# Interface review of a minibinder for a CopG family protein

The target is a ribbon-helix-helix protein of the CopG family from Burkholderiaceae.

Target sequence: MSLPAGESSDKAKTTRVQLELPDKAMGRLRTLRDKTEAASYSEVVKNALRLYESMISQCEAGRRVFVKGQDGQLVEYEVFY

Starting binder: SREEEIKMMMLKLKIFLAIGLAYAFMESGGFFLDLELLEELEEEYRKYARRLEKKLNGEPVDESINYETVEVEVDLQ

Predicted starting complex, target first:
Amino acid sequence: MSLPAGESSDKAKTTRVQLELPDKAMGRLRTLRDKTEAASYSEVVKNALRLYESMISQCEAGRRVFVKGQDGQLVEYEVFY
Amino acid sequence: SREEEIKMMMLKLKIFLAIGLAYAFMESGGFFLDLELLEELEEEYRKYARRLEKKLNGEPVDESINYETVEVEVDLQ
Repeated sequence: MSLPAGESSDKAKTTRVQLELPDKAMGRLRTLRDKTEAASYSEVVKNALRLYESMISQCEAGRRVFVKGQDGQLVEYEVFY
Repeated sequence: SREEEIKMMMLKLKIFLAIGLAYAFMESGGFFLDLELLEELEEEYRKYARRLEKKLNGEPVDESINYETVEVEVDLQ
């Protein structure tokens, strides 16, 4: 399969980012790639950013984030950012 | 410029946080997040932010921690 090289990004802004990640964070990134069967780390990060932005949008719409404790109780969590 | 350096630092912090949150969501296997994992991610984020701030200011960083470099391409917003 071949992809065209093109100027399709003339309105889309992209940038290359050099990430220095500690071992735990790098491991999480690898696990995400493997479990989601992503083609690249870039795809994983793009999707992770979309998820993050979706969570922020839900919070701005008044929705709340809940986490589950050890005994199954739901506890409201304030998303930090 | 300094402004561009700050914007890049903020982008790296957002990516770090997004990776952690995506991992937590995936590991939940459902529609809940593990509080202990989220607390661990918050502490790691704070340490990473301090490291990036030190690098931005030209201060020495903790070299005892192993880091691996990966390059990713992301959309700017």

All structures and effects described here come from computation, and none has been measured in the laboratory.

## The binder's helices and their connecting loop

The first design, A18->M/E44->I, comes out behind the starting baseline in the prediction. In the binder's first helix, A18 sits against target A48 and L49. Methionine meets L49 and Y52 instead, and nearby binder residues lose their hold on both, which suggests crowding. In the second helix, isoleucine gives up E44's salt bridge to target R28. Either substitution could be responsible, and neither is kept.

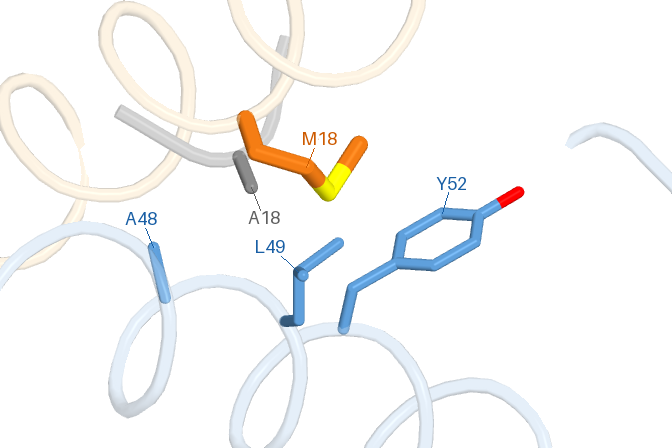
A18->M beside target A48, L49 and Y52, with the old side chain gray, the new one orange and target residues blue. Dashes in these pictures mark polar contacts in a single prediction; a bond that most other predictions lack is treated as absent in the text.

With F31->E/D34->E, predicted binding is stronger, and this design becomes the baseline. Binder F31 has no lasting target contact, while both loop glutamates graze target K68, as D34 did. Binder L35 gains a backbone hydrogen bond with K68, and binder E42 a hydrogen bond to target Y77. A more acidic loop may settle better beside the lysine, though the two substitutions cannot be credited separately.

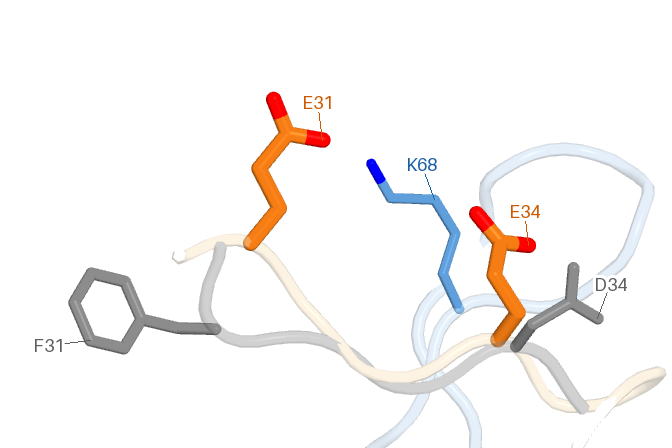
F31->E and D34->E near target K68.

L38->M/E44->P leaves computed binding about the same, so the baseline stays. In the second helix, methionine keeps leucine's contact with target Y77 but loses V67, and proline removes the salt bridge to target R28. That bridge appears dispensable, although a new hydrogen bond from binder E36 to target Q70 may compensate.

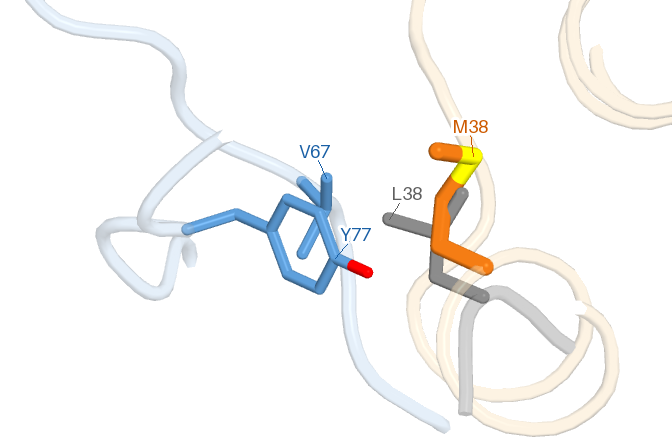
L38->M with target V67 and Y77.

## The strand and the helical faces

Y67->V makes no appreciable difference to the prediction and is not kept. On the binder's strand, valine still touches target E20 and L21 but no longer reaches P22, suggesting that the aromatic ring is not essential.

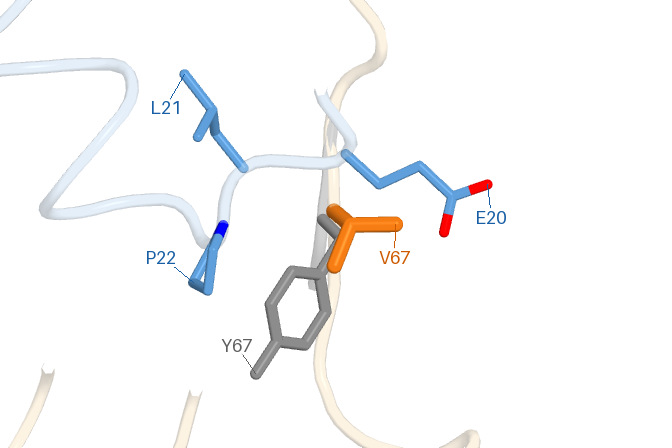
Y67->V alongside target E20, L21 and P22.

The design with E31->D/E40->D comes out level in the prediction, leaving the baseline in place. Binder residue 31 still only brushes target K68. In the second helix, the shorter aspartate loses E40's salt bridges to target K24 and R28, so these seem to contribute little.

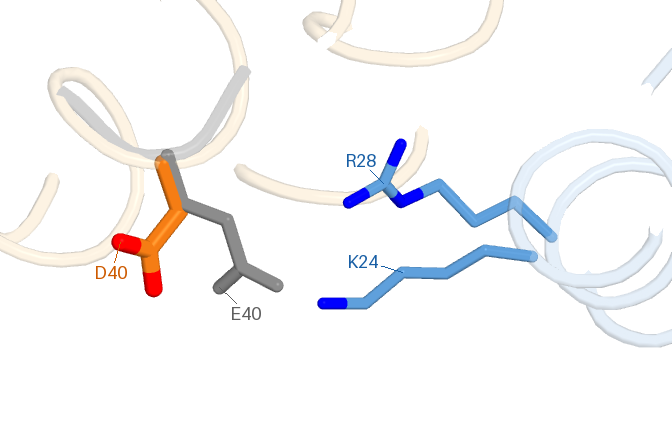
E40->D near target K24 and R28.

L17->K is expected to enhance affinity and joins the baseline. Leucine in the first helix lies against target Y52 and F80. Lysine keeps both contacts, reaches the target's terminal Y81 and hydrogen-bonds to its backbone. Its long carbon chain probably preserves the packing while its amine supplies a polar interaction that leucine cannot make.

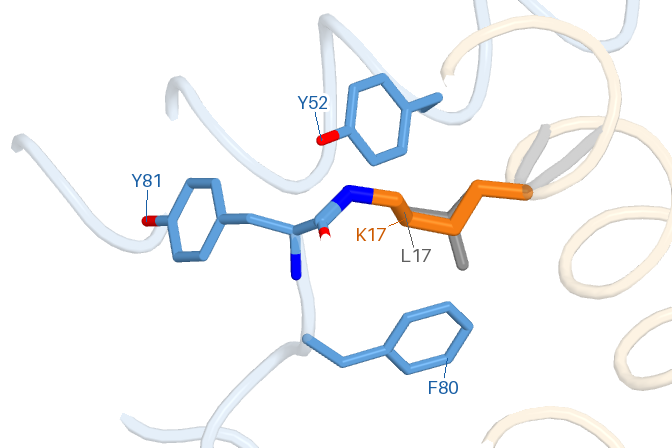
L17->K among target Y52, F80 and Y81.

Predicted binding holds steady with T69->V, which is set aside. Both side chains at this strand position only skim target Q18, L19 and E20, so the threonine hydroxyl seems unimportant.

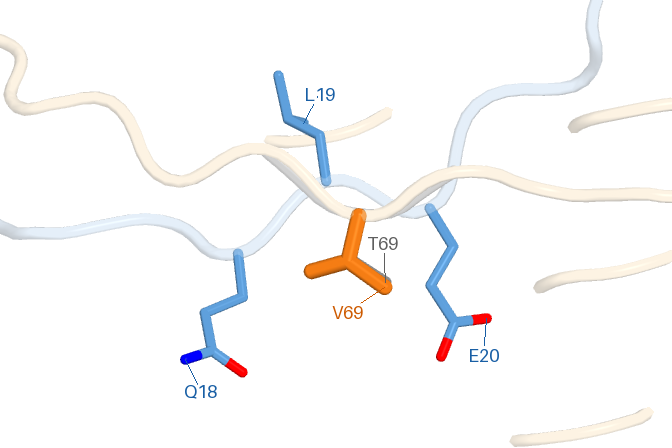
T69->V beside target Q18, L19 and E20.

F25->M yields a modelled interface on a par with the baseline and is not retained. In the first helix, phenylalanine covers target L51 and M55, whereas methionine touches only L51. A flexible hydrophobic side chain apparently serves about as well as the ring.

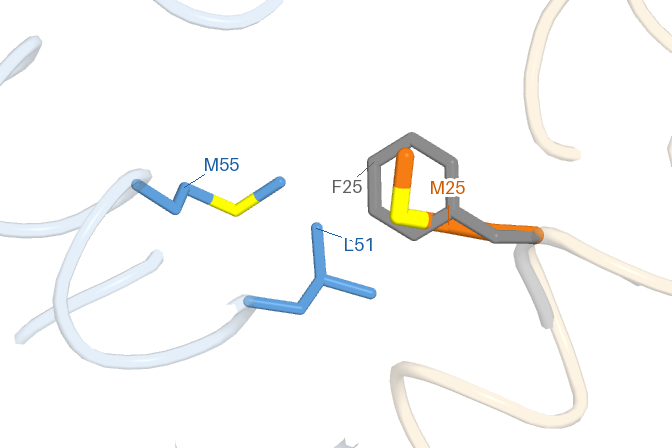
F25->M with target L51 and M55.

With L38->E/E73->Q, computed binding goes down and the baseline stands. Glutamate at binder position 38 keeps target Y77 but loses V67. On the strand, glutamine preserves the hydrogen bonds to target T14 and S42 and adds contact with R16. Since methionine also lost V67 without a net penalty, a charge beside this hydrophobic patch is a plausible cause, but the strand substitution may contribute.

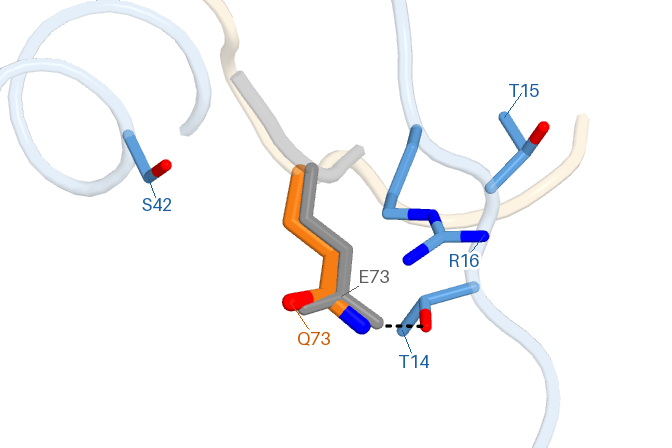
E73->Q among target T14, T15, R16 and S42.

V61->P/T69->V has no clear effect on predicted affinity and is dropped. Binder loop position 61 makes no persistent target contact with either side chain, and position 69 again only skims the target. Binder N66 loses its hydrogen bond to target D23 at no evident cost.

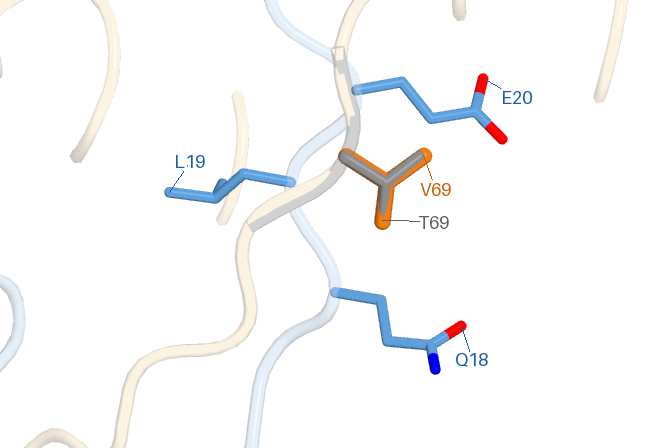
T69->V next to target Q18, L19 and E20.

After D75->N, the prediction is essentially unchanged, and aspartate stays. Both residues make only glancing contact from the strand to target K13, T14 and K46, so the charge seems to matter little despite the nearby lysines.

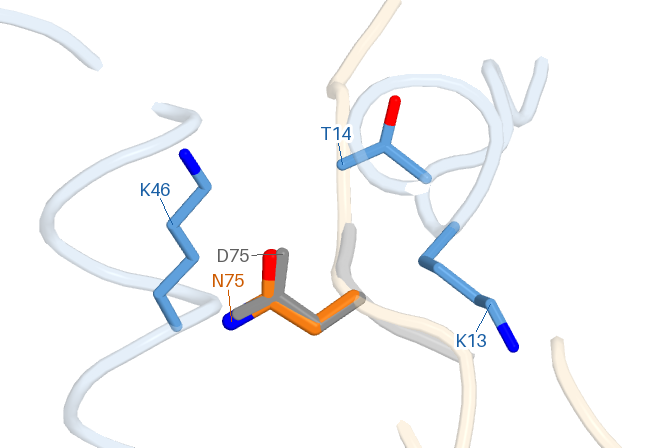
D75->N near target K13, T14 and K46.

The modelled interface deteriorates with V72->H, so valine remains. This strand residue pairs its backbone with target V17 and nestles among L19, Y41, S42 and V45. Histidine keeps the pairing and adds a hydrogen bond to S42, but loses L19 and Y41. Binder I15 and I19 also lose contact with target V17 and V45, respectively. The larger, polar ring probably disrupts hydrophobic packing shared by the binder's strand and first helix.

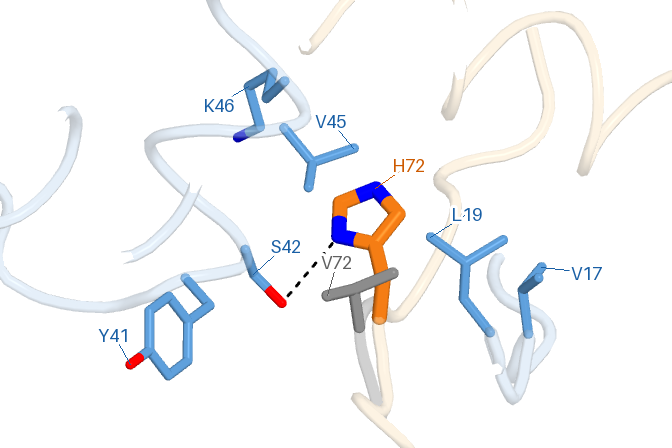
V72->H among target V17, L19, Y41, S42, V45 and K46.

## The second helix, the loops and the strand's ends

Computed binding goes up with L38->M/R51->Y, making this design the baseline. In the second helix, M38 loses target V67 but stays against Y77 and hydrogen-bonds to it through its own backbone. Y51 replaces arginine's salt bridge to target E20 with a hydrogen bond. Binder K17 also trades contact with target F80 for hydrogen bonds to the V79 backbone and Y81. The earlier neutral result with methionine points toward tyrosine, but proline could have masked a benefit there, so the credit remains uncertain.

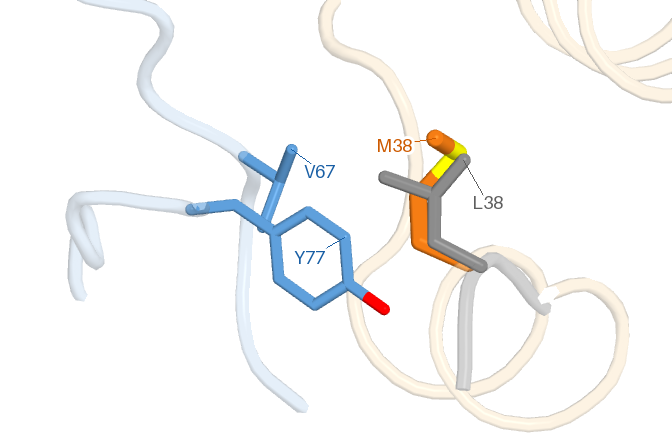
L38->M beside target V67 and Y77.

For F32->R/E68->Y, predicted binding is weaker, and neither substitution is kept. Binder loop residue F32 rests on target K68 and L74, while arginine finds no stable partner. On the strand, tyrosine keeps the backbone pairing with target L21 and the contact with M26, but exchanges the R30 salt bridge for contact with D23. Binder K17 also loses its newly gained hydrogen bonds. Any of these losses could matter.

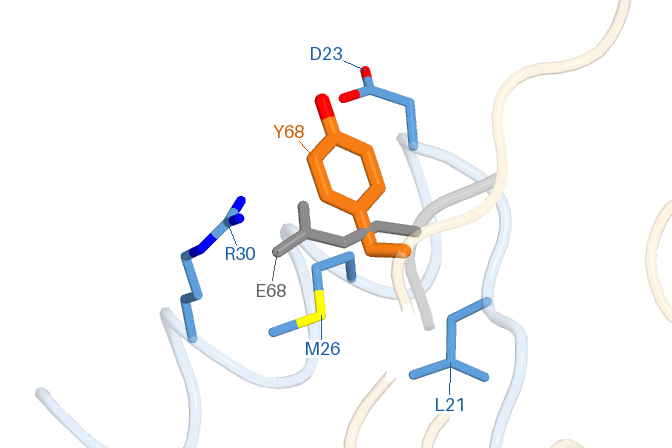
E68->Y with target L21, D23, M26 and R30.

K12->R/E73->D roughly matches the baseline in the prediction and is not adopted. In the first helix, arginine retains lysine's hydrogen bond to the target Q18 backbone but loses the packing against V17 and L19. On the strand, aspartate swaps a hydrogen bond to target T14 for a salt bridge to R16. The gains and losses may cancel.

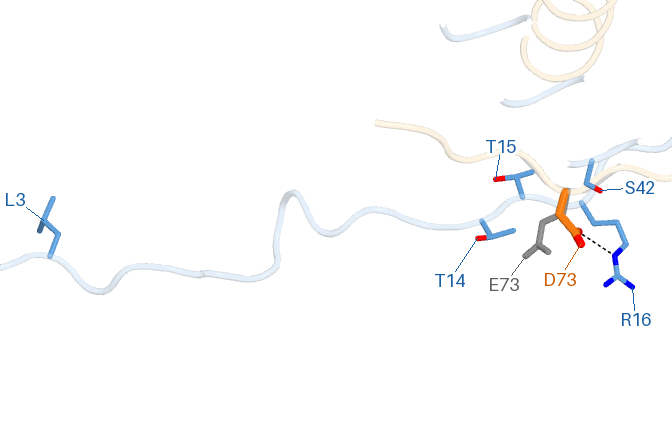
E73->D among target L3, T14, T15, R16 and S42.

With E39->Q/K55->H, expected affinity barely moves, and the baseline is retained. Binder position 39 only grazes target Y77 either way. Farther along the second helix, histidine gives up K55's salt bridge to target E20, which suggests that this bridge is not critical.

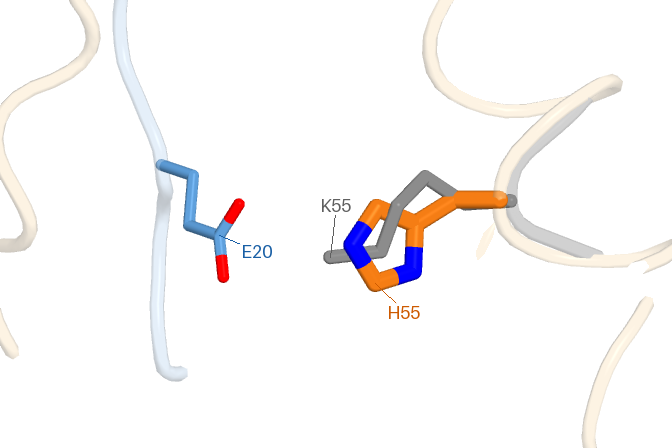
K55->H near target E20.

E42->V/L76->Y is expected to reduce affinity and is discarded. In the second helix, valine touches target Y77 but loses glutamate's hydrogen bond to it and the contact with Y81. Just past the strand, tyrosine keeps the backbone pairing with target K13 but loses leucine's packing against T14 and T15. Binder K17 again loses hydrogen bonds to target V79 and Y81. The cost cannot be assigned to one substitution.

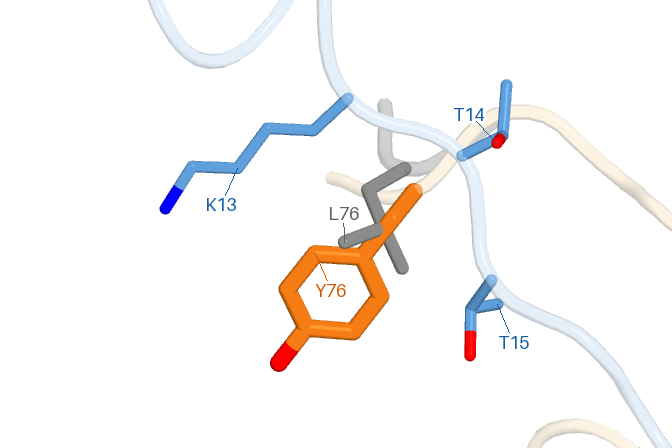
L76->Y beside target K13, T14 and T15.

## The interface as a whole

The best design carries L17->K/F31->E/D34->E/L38->M/R51->Y. Its predicted binding is far stronger than that of the starting binder, and its interface is modelled with confidence.

Best design: SREEEIKMMMLKLKIFKAIGLAYAFMESGGEFLELELMEELEEEYRKYARYLEKKLNGEPVDESINYETVEVEVDLQ

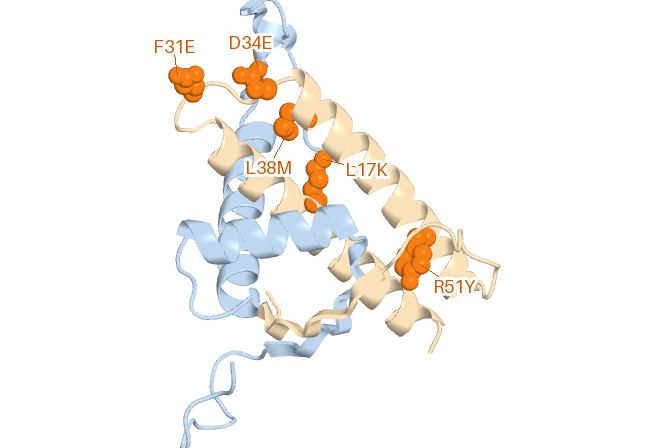
The whole complex, with the target pale blue, the binder pale orange and side chains that differ from the start as orange spheres.

The predictions favor a binder whose backbone at positions 68, 70, 72, 74 and 76 pairs with the target from L21 to K13. Beside it, binder I15, F16, I19 and A22 form a hydrophobic face against the target's strand and helices, although these positions are untested. Binder position 72 favors compact, nonpolar valine over histidine. At position 17, lysine is the one substitution shown to help by itself, probably because it both packs against and hydrogen-bonds to the target's C-terminal tail.

Paired substitutions give less certain support for glutamates at binder positions 31 and 34 near target K68, and for M38 together with Y51. They also favor keeping the binder's small A18, hydrophobic F32 and L76, and acidic E42 and E68. Binder positions 25, 67, 69 and 75 tolerate the replacements tried, and the salt bridges from E40 and K55 appear optional. The predictions argue against a bulky polar residue at 72 and, more tentatively, against extra bulk at 18 or 76, arginine at 32 and an acid at 38.